# Mutating a nanobody against a cupin domain-containing protein

Starting nanobody: EVQLVESGGGLVQAGGSLRLSCVASGITGRLYYMAWYRQPPGNERDWVATISNVKTVYADSVKGRFTVSRDNAKNTLYLQMNSLEPEDTATYYCWDYDDEIWGQGTLVTVSS

Target, a cupin domain-containing protein: MHITRLADAKPFDPPGHRGVGPVRLQGGETAPTEGITVALSHYLPGGQAEMAPQPAETVYVVVAGELVVISEGTEETLRLYDSAHFTAGTLRQVTNRTQLPASILVIRPTGG

Modelled complex:
């Protein structure tokens, strides 16, 4: 069992994100995993991840607030515990259109 | 510990070709989930291409002219750029999705 305490979770700076603060929960050098990674991303009001591909199969789970996801010509609002699945290479955009912070878990495989 | 170093940039005439390299050093996340981005002078970084273990996806502006490949034995990602246009002038960066790091960039200048 490996525990990452949130206070020790490493922030990172992915391309095309504005007003978003992601931290690594499991995966990478400080918390190596066999095939699964987990990030926690916090979206400020108006925060956005630009339309860009997911490199691998990816799942989002909303854990606070709500976020608008645009993918494949469809726009959906995800609320607490709603989840979305993306195949590898799928383009998506994410926006917090509310006046409250929002947060998602981002779950994807490592390259392996 | 993991570092990405781009090379192969330079001055080339329109219609020409250039091959960029991105060499990974340090503990290897392997080069399974990688991207090329470019930053034109005075602009933000634009997505160019993403490669995974299952597919490669290209931005519409480079599709058919640019090809991504990798040599995992050499920990090297390549960007073959053909039919270069002045609009391709930019600093080119590689991004590693697993290790969450950028390279330092290599400048490509396409003259008319």
């Amino acid at each position: 069992m490996h525990i990452t305490r949130l206070a020790d979770a490493k922030p990172f700076d992915p391309p095309g994100h504005r007003g978003v603060g992601p931290v690594r929960l499991q995966g990478g050098e400080t918390a190596p995993t066999e095939g699964i990674t987990v990030a926690l991303s916090h979206y400020l009001p108006g925060g956005q991840a630009e339309m860009a591909p997911q490199p691998a199969e990816t799942v989002y789970v909303v854990v606070a607030g709500e976020l608008v996801v645009i993918s494949e010509g469809t726009e959906e609002t995800l609320r607490l515990y709603d989840s979305a699945h993306f195949t590898a290479g799928t383009l998506r955009q994410v926006t917090n259109r509310t006046q409250l912070p929002a947060s998602i878990l981002v779950i994807r495989p490592t390259g392996g | 510990e993991v570092q990405l170093v781009e090379s192969g940039g330079g001055l080339v005439q329109a219609g020409g070709s250039l091959r960029l390299s991105c060499v990974a050093s340090g503990i290897t996340g392997r080069l399974y989930y990688m991207a090329w981005y470019r930053q034109p002078p005075g602009n933000e970084r634009d997505w160019v291409a993403t490669i995974s273990n299952v597919k490669t996806v290209y931005a519409d502006s480079v599709k058919g002219r640019f090809t991504v490949s990798r040599d995992n034995a050499k920990n090297t990602l390549y960007l073959q750029m053909n039919s270069l246009e002045p609009e391709d002038t930019a600093t080119y960066y590689c991004w590693d999705y697993d290790d969450e790091i950028w390279g330092q960039g290599t400048l490509v200048t396409v003259s008319s």

The nanobody sits on a proline-rich surface. Its Tyr33, Thr50 and Tyr97 surround target Pro55, while its Tyr37, Trp95 and Trp102 meet target Pro15. The binding loops CDR1 and CDR3 reach the target's C-terminal tail, and nanobody Glu100 pairs with target Arg24.

All structures and binding outcomes here are computed predictions, not measurements. Numbering runs sequentially along each chain. Every mutation is in the nanobody, and each candidate is compared with the template, the best design so far.

## Valine in place of Ser52, leucine in place of Val54, serine in place of Asp98

Q: Ser52 hydrogen-bonds to target Pro55's backbone, and Val54 grazes target Ala88. Asp98 touches target Thr110 and bonds to Gly111's backbone. How does this candidate fare?

A: Predicted affinity falls steeply, and no reliable pose emerges. Losing hydrogen-bonding groups may contribute, but no mutation is isolated.

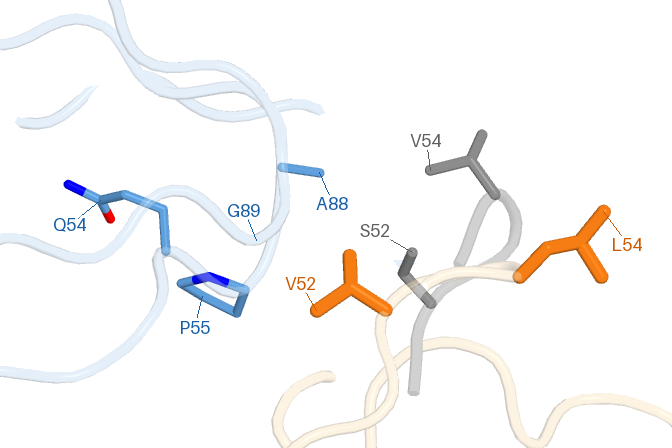
Valine and leucine in place of Ser52 and Val54 near target Pro55 and Ala88, with old side chains gray, new ones orange and target residues blue. These views use one predicted model apiece and draw its polar contacts as dashes; some don't hold up in repeat predictions, and the text doesn't count them.

## Phenylalanine in place of Tyr33 and Tyr97, aspartate in place of Asn53, glutamine in place of Glu100

Q: Both tyrosines contact target Pro55, and Tyr33 also bonds to target Thr110's backbone. Asn53 has no steady partner, while Glu100 meets target Phe12 and Arg24. What happens?

A: The set is predicted to be highly damaging. Its placement is uncertain, though removing Tyr33's hydroxyl and Glu100's charge could plausibly cost polar contacts.

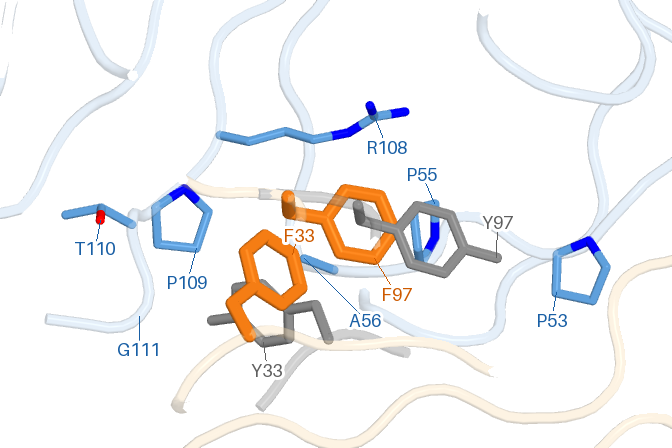
Phenylalanine in place of Tyr33 and Tyr97, near target Pro55 and Thr110.

## Phenylalanine in place of Tyr32, glutamine in place of Ser52, aspartate in place of Glu100

Q: Tyr32 lies on target Gly111 and Gly112, Ser52 bonds to target Pro55, and Glu100 pairs with target Arg24. What do these mutations do?

A: They give a far poorer predicted binder. Without a dependable pose, contacts cannot explain why, although glutamine might crowd the space beside target Pro55.

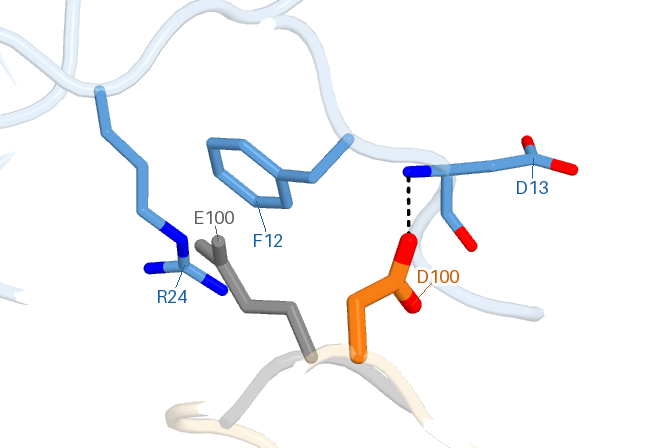
Aspartate in place of Glu100, near target Phe12 and Arg24.

## Alanine in place of Ile27, glycine in place of Ser52, phenylalanine in place of Tyr97

Q: Ile27 makes no lasting contact, while Ser52 and Tyr97 engage target Pro55. Which way does the prediction move?

A: Predicted affinity rises, and this candidate becomes the template. Gly52 only brushes target Pro55, while Phe97 rests against it and bonds through its backbone to target Arg108. Nanobody Val57 gains contact with target Pro53. Trimming side chains may let the surfaces settle together.

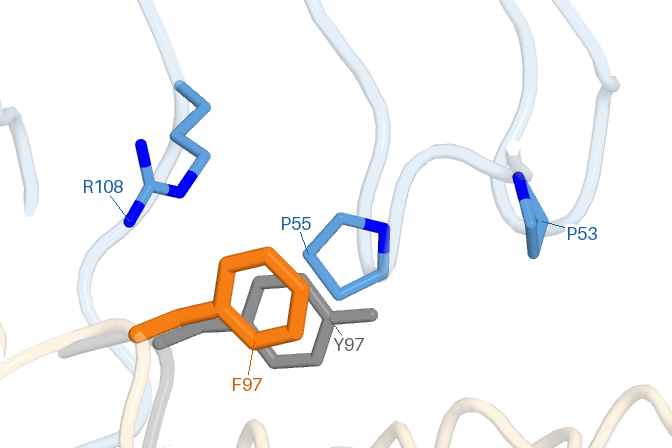
Phenylalanine in place of Tyr97, near target Pro53, Pro55 and Arg108.

## Tryptophan in place of Phe97, tyrosine in place of Asp98

Q: Phe97 meets target Pro55 and Arg108, and Asp98 bonds to target Gly111. What do larger side chains bring?

A: The pair is predicted to be deleterious. Trp97 reaches target Pro14 and Pro15, and Tyr98 touches target Gly28, Thr37 and Thr110, but both positions lose their hydrogen bonds. Extra packing apparently does not compensate.

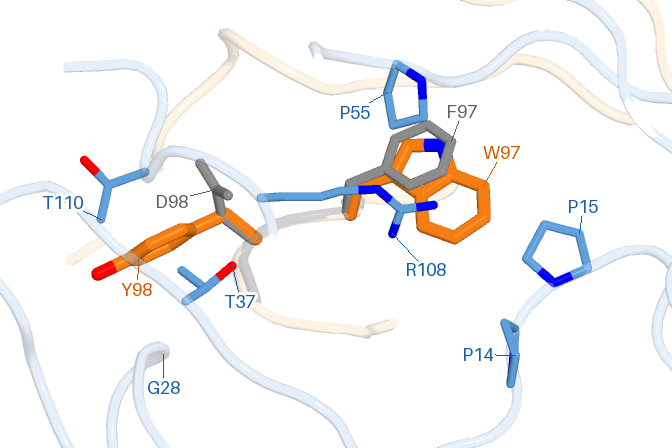
Tryptophan and tyrosine in place of Phe97 and Asp98, near target Pro15, Pro55 and Thr110.

## Alanine in place of Gly52, serine in place of Val57, arginine in place of Trp95 and Glu100

Q: Gly52 skims target Pro55, Val57 touches target Pro53 and Gly89, Trp95 covers target Asp13 through Pro15, and Glu100 pairs with target Arg24. What follows?

A: Predicted affinity drops sharply, leaving no trustworthy pose. Likely liabilities are the lost aromatic platform for the prolines and a positive charge facing target Arg24.

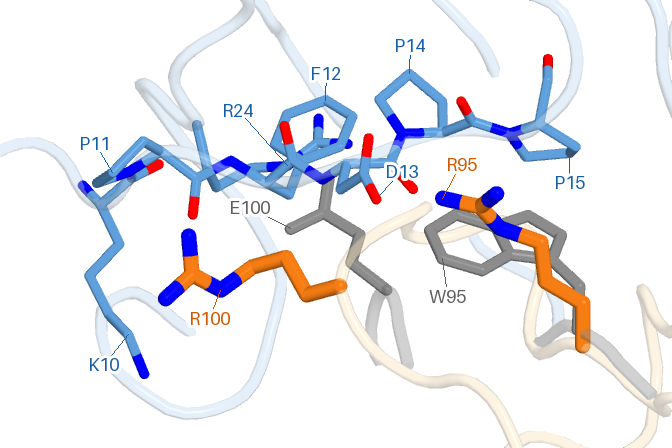
Arginine in place of Trp95 and Glu100, overlaid on the template's pose near target Pro14 and Arg24.

## Phenylalanine in place of Val57, asparagine in place of Glu100

Q: Val57 sits against target Pro53 and Gly89, and Glu100 against target Phe12 and Arg24. How does this pair compare?

A: It is predicted to be severely damaging, with the pose unresolved. Asparagine cannot form a salt bridge, and phenylalanine may be too bulky, so either could be responsible.

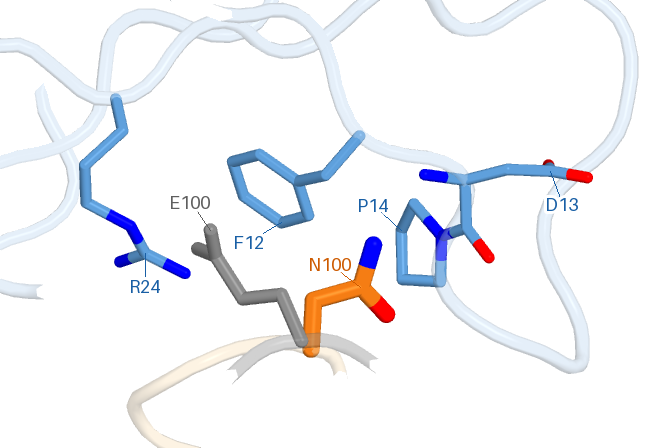
Asparagine in place of Glu100, near target Phe12 and Arg24.

## Isoleucine in place of Ala27, lysine in place of Tyr32, serine in place of Gly52, tyrosine in place of Phe97

Q: Ala27 lacks a steady partner, Tyr32 covers the target's terminal glycines, and Gly52 and Phe97 border target Pro55. What is expected?

A: This is a poorer predicted binder. Lys32 and Ser52 bond to the target backbone, but position 32 loses target Gly112 and Val57 loses target Pro53. Restoring three starting residues may simply undo the earlier gain.

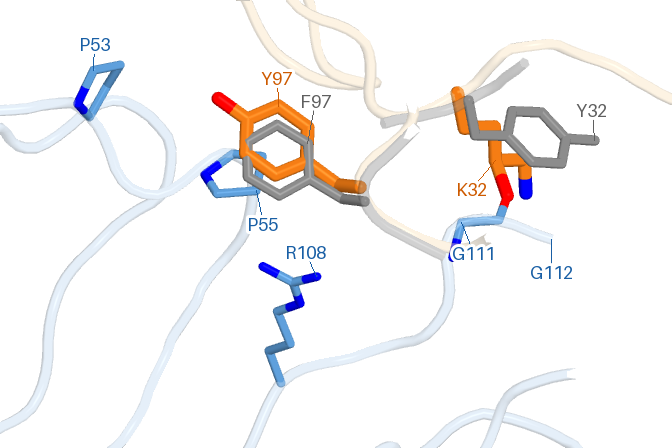
Tyrosine and lysine in place of Phe97 and Tyr32, near target Pro55 and Gly111.

## Glutamine in place of Tyr32, asparagine in place of Tyr33, tryptophan in place of Phe97

Q: Tyr32 lies along the target's tail, Tyr33 spans target Pro55, Ala56, Thr110 and Gly111, and Phe97 meets target Pro55 and Arg108. What results?

A: Predicted affinity falls. Asn33 keeps only target Pro55, Gln32 only target Gly111, and Trp97 adds proline contacts but loses its bond to target Arg108. Asparagine is probably too short to bridge both target segments.

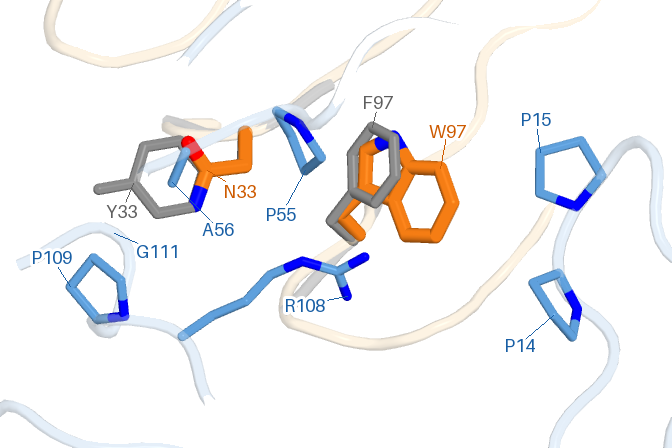
Asparagine and tryptophan in place of Tyr33 and Phe97, near target Pro15, Pro55 and Ala56.

## Aspartate in place of Asn53, glycine in place of Lys55

Q: Asn53 has no consistent contact, and Lys55 only grazes target Ala88 and Gly89. What is the effect?

A: The pair is predicted to be beneficial and enters the template. Asp53 touches target Ala56 and forms a backbone-to-backbone hydrogen bond with target Pro55. Gly55 has no steady partner, while Asp98 gains a salt bridge to target Arg108. Glycine's flexibility may help CDR2 reposition, though the mutations are not separated here.

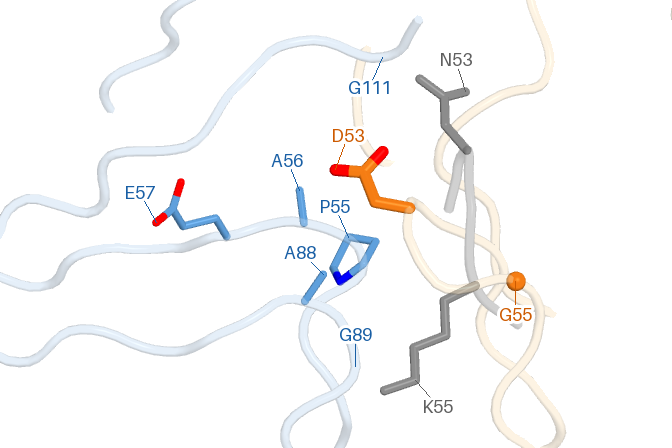
Aspartate and glycine in place of Asn53 and Lys55, near target Pro55, Ala56 and Ala88.

## Arginine in place of Tyr32, lysine in place of Tyr33

Q: Both tyrosines contact the target's tail, and Tyr33 also covers target Pro55 and Ala56. How do basic residues compare?

A: They are predicted to be strongly deleterious. Both bond to the target backbone, but Lys33 retains packing only with target Pro55, and Phe97 and Asp98 lose target Arg108. Flexible cations seem poor substitutes for broad rings near that arginine.

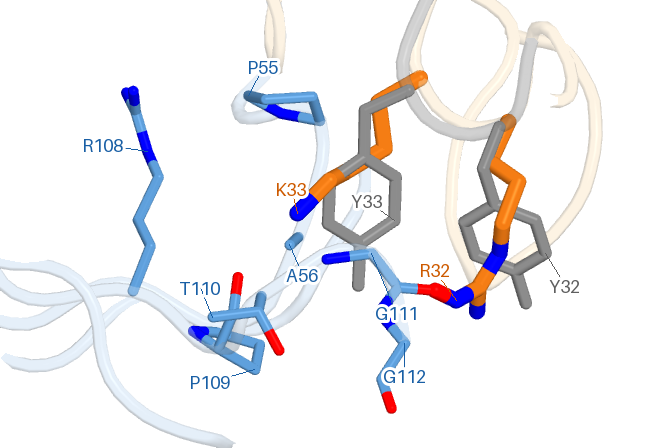
Arginine and lysine in place of Tyr32 and Tyr33, near target Pro55, Pro109 and Gly111.

## Lysine in place of Arg30 and Gly55, tyrosine in place of Phe97

Q: Arg30 brushes target Gly111, Gly55 has no regular partner, and Phe97 meets target Pro55 and Arg108. Where does this candidate land?

A: Its predicted affinity is lower. Tyr97 preserves both contacts, Lys30 holds none, and Lys55 skims target Ala88 and Gly89. These small differences do not explain the decline.

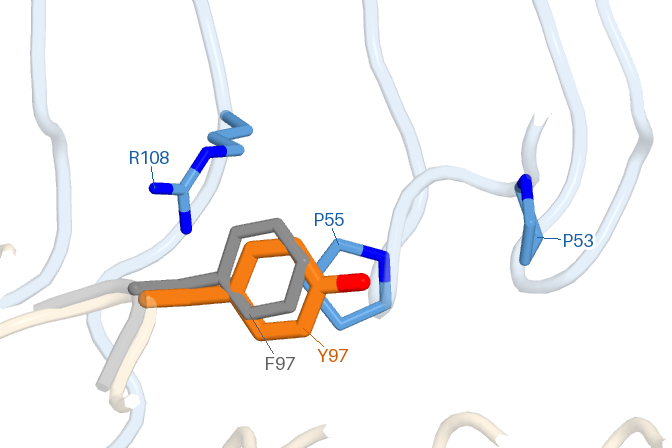
Tyrosine in place of Phe97, near target Pro55 and Arg108.

## Isoleucine in place of Ala27, leucine in place of Ile51, arginine in place of Asp99, aspartate in place of Glu100

Q: Ala27 and Asp99 lack stable contacts, Ile51 grazes target Pro55, and Glu100 meets target Phe12 and Arg24. What does the combination do?

A: It is predicted to be advantageous and becomes the template. Asp100 keeps the packing and salt bridge, the other three add no contacts, and Asp98 gains a hydrogen bond to target Thr110. A subtle CDR3 adjustment is plausible, but no single mutation can be credited.

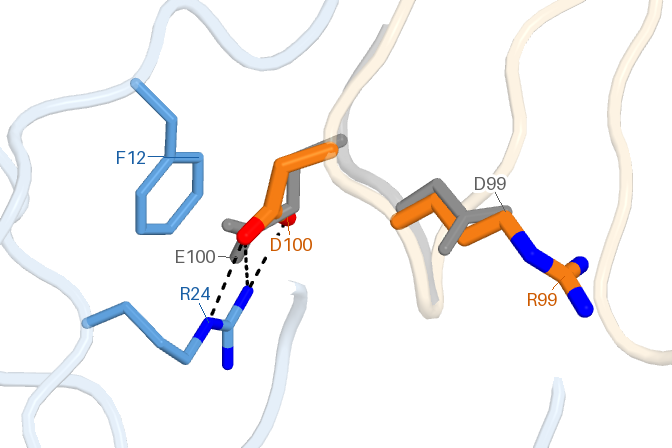
Arginine and aspartate in place of Asp99 and Glu100, with target Phe12 and Arg24.

## Lysine in place of Tyr32, tyrosine in place of Phe97

Q: Tyr32 now rests on target Gly111, while Phe97 still meets target Pro55 and Arg108. How does the prediction respond?

A: The pair is predicted to be neutral, so the template stays. Both new residues keep these contacts, suggesting that position 32 needs no ring here and position 97 accommodates a hydroxyl.

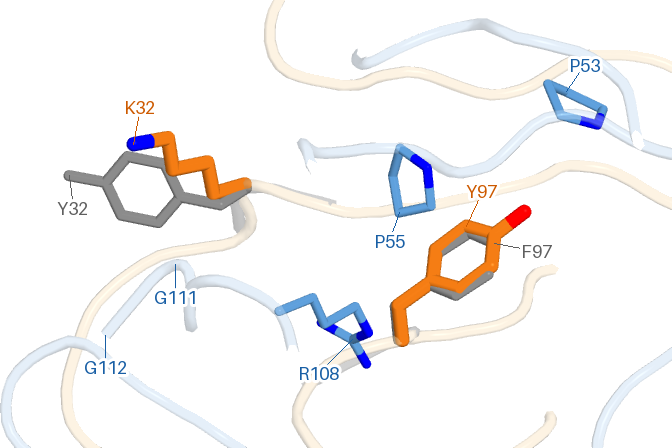
Lysine and tyrosine in place of Tyr32 and Phe97, near target Gly111 and Pro55.

## Glycine in place of Tyr32, tyrosine in place of Asp53, phenylalanine in place of Val57, leucine in place of Phe97

Q: Tyr32 touches target Gly111, Val57 touches target Pro53, and Asp53 and Phe97 engage target Pro55. What comes of these mutations?

A: A much poorer predicted binder results. The nanobody shifts, with Tyr53 on target Gly112, Phe57 on target Ala88 and Leu97 grazing target Arg24. Even Tyr33 leaves target Pro55, suggesting that the fit around this proline is disrupted.

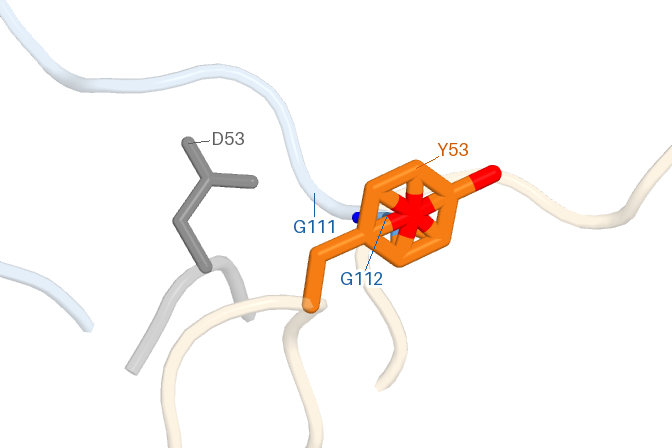
Tyrosine in place of Asp53 near target Gly111 and Gly112, with the template overlaid on the new pose.

## Serine in place of Tyr33 and Asp98, glycine in place of Phe97

Q: Tyr33 and Phe97 lie against target Pro55, and Asp98 engages target Arg108, Thr110 and Gly111. What do smaller residues do?

A: Predicted affinity falls greatly, and no convincing pose remains. Removing two rings and a charge probably strips away central contacts.

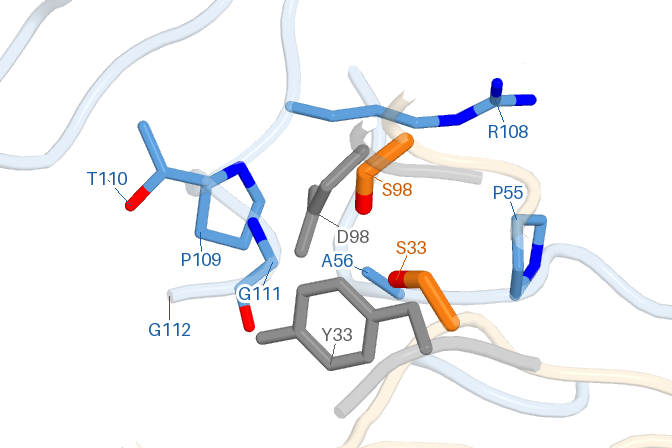
Serine in place of Tyr33 and Asp98, near target Pro55, Arg108 and Thr110.

## What this target wants from a binder

The best design is the template carrying Leu51, Gly52, Asp53, Gly55, Phe97, Arg99 and Asp100, a far better predicted binder than the start.

Final nanobody: EVQLVESGGGLVQAGGSLRLSCVASGITGRLYYMAWYRQPPGNERDWVATLGDVGTVYADSVKGRFTVSRDNAKNTLYLQMNSLEPEDTATYYCWDFDRDIWGQGTLVTVSS

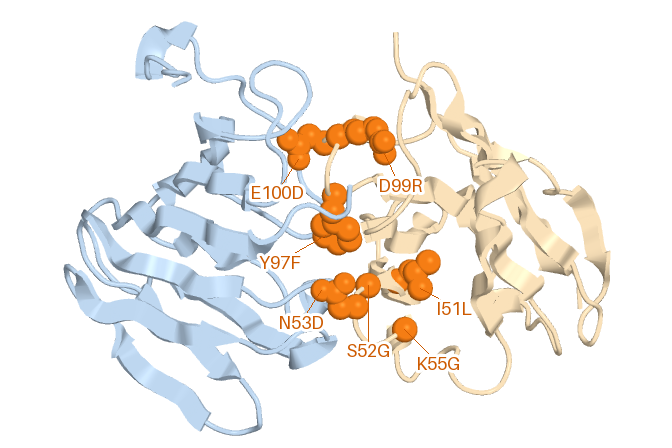
The final complex, with the target pale blue, the nanobody pale orange and side chains that differ from the start as orange spheres.

The predictions favor aromatic faces on the target's prolines: nanobody Tyr33 and Phe97 (or tyrosine) on Pro55, Trp47 on Pro53, and Tyr37, Trp95 and Trp102 on Pro15. They also favor acids facing its arginines: nanobody Asp98 at Arg108, aspartate or glutamate at position 100 opposite Arg24, and Glu44 at Arg18. In CDR2, the preferred combination is glycines at 52 and 55, Asp53 and a compact Val57.

Designs fare worse in the predictions when they lose the ring at 33 or the acid at 98 or 100, add bulk at 52 or 57, or carry tryptophan or a nonaromatic residue at 97. Because every candidate combines mutations, these position-by-position preferences remain inferences.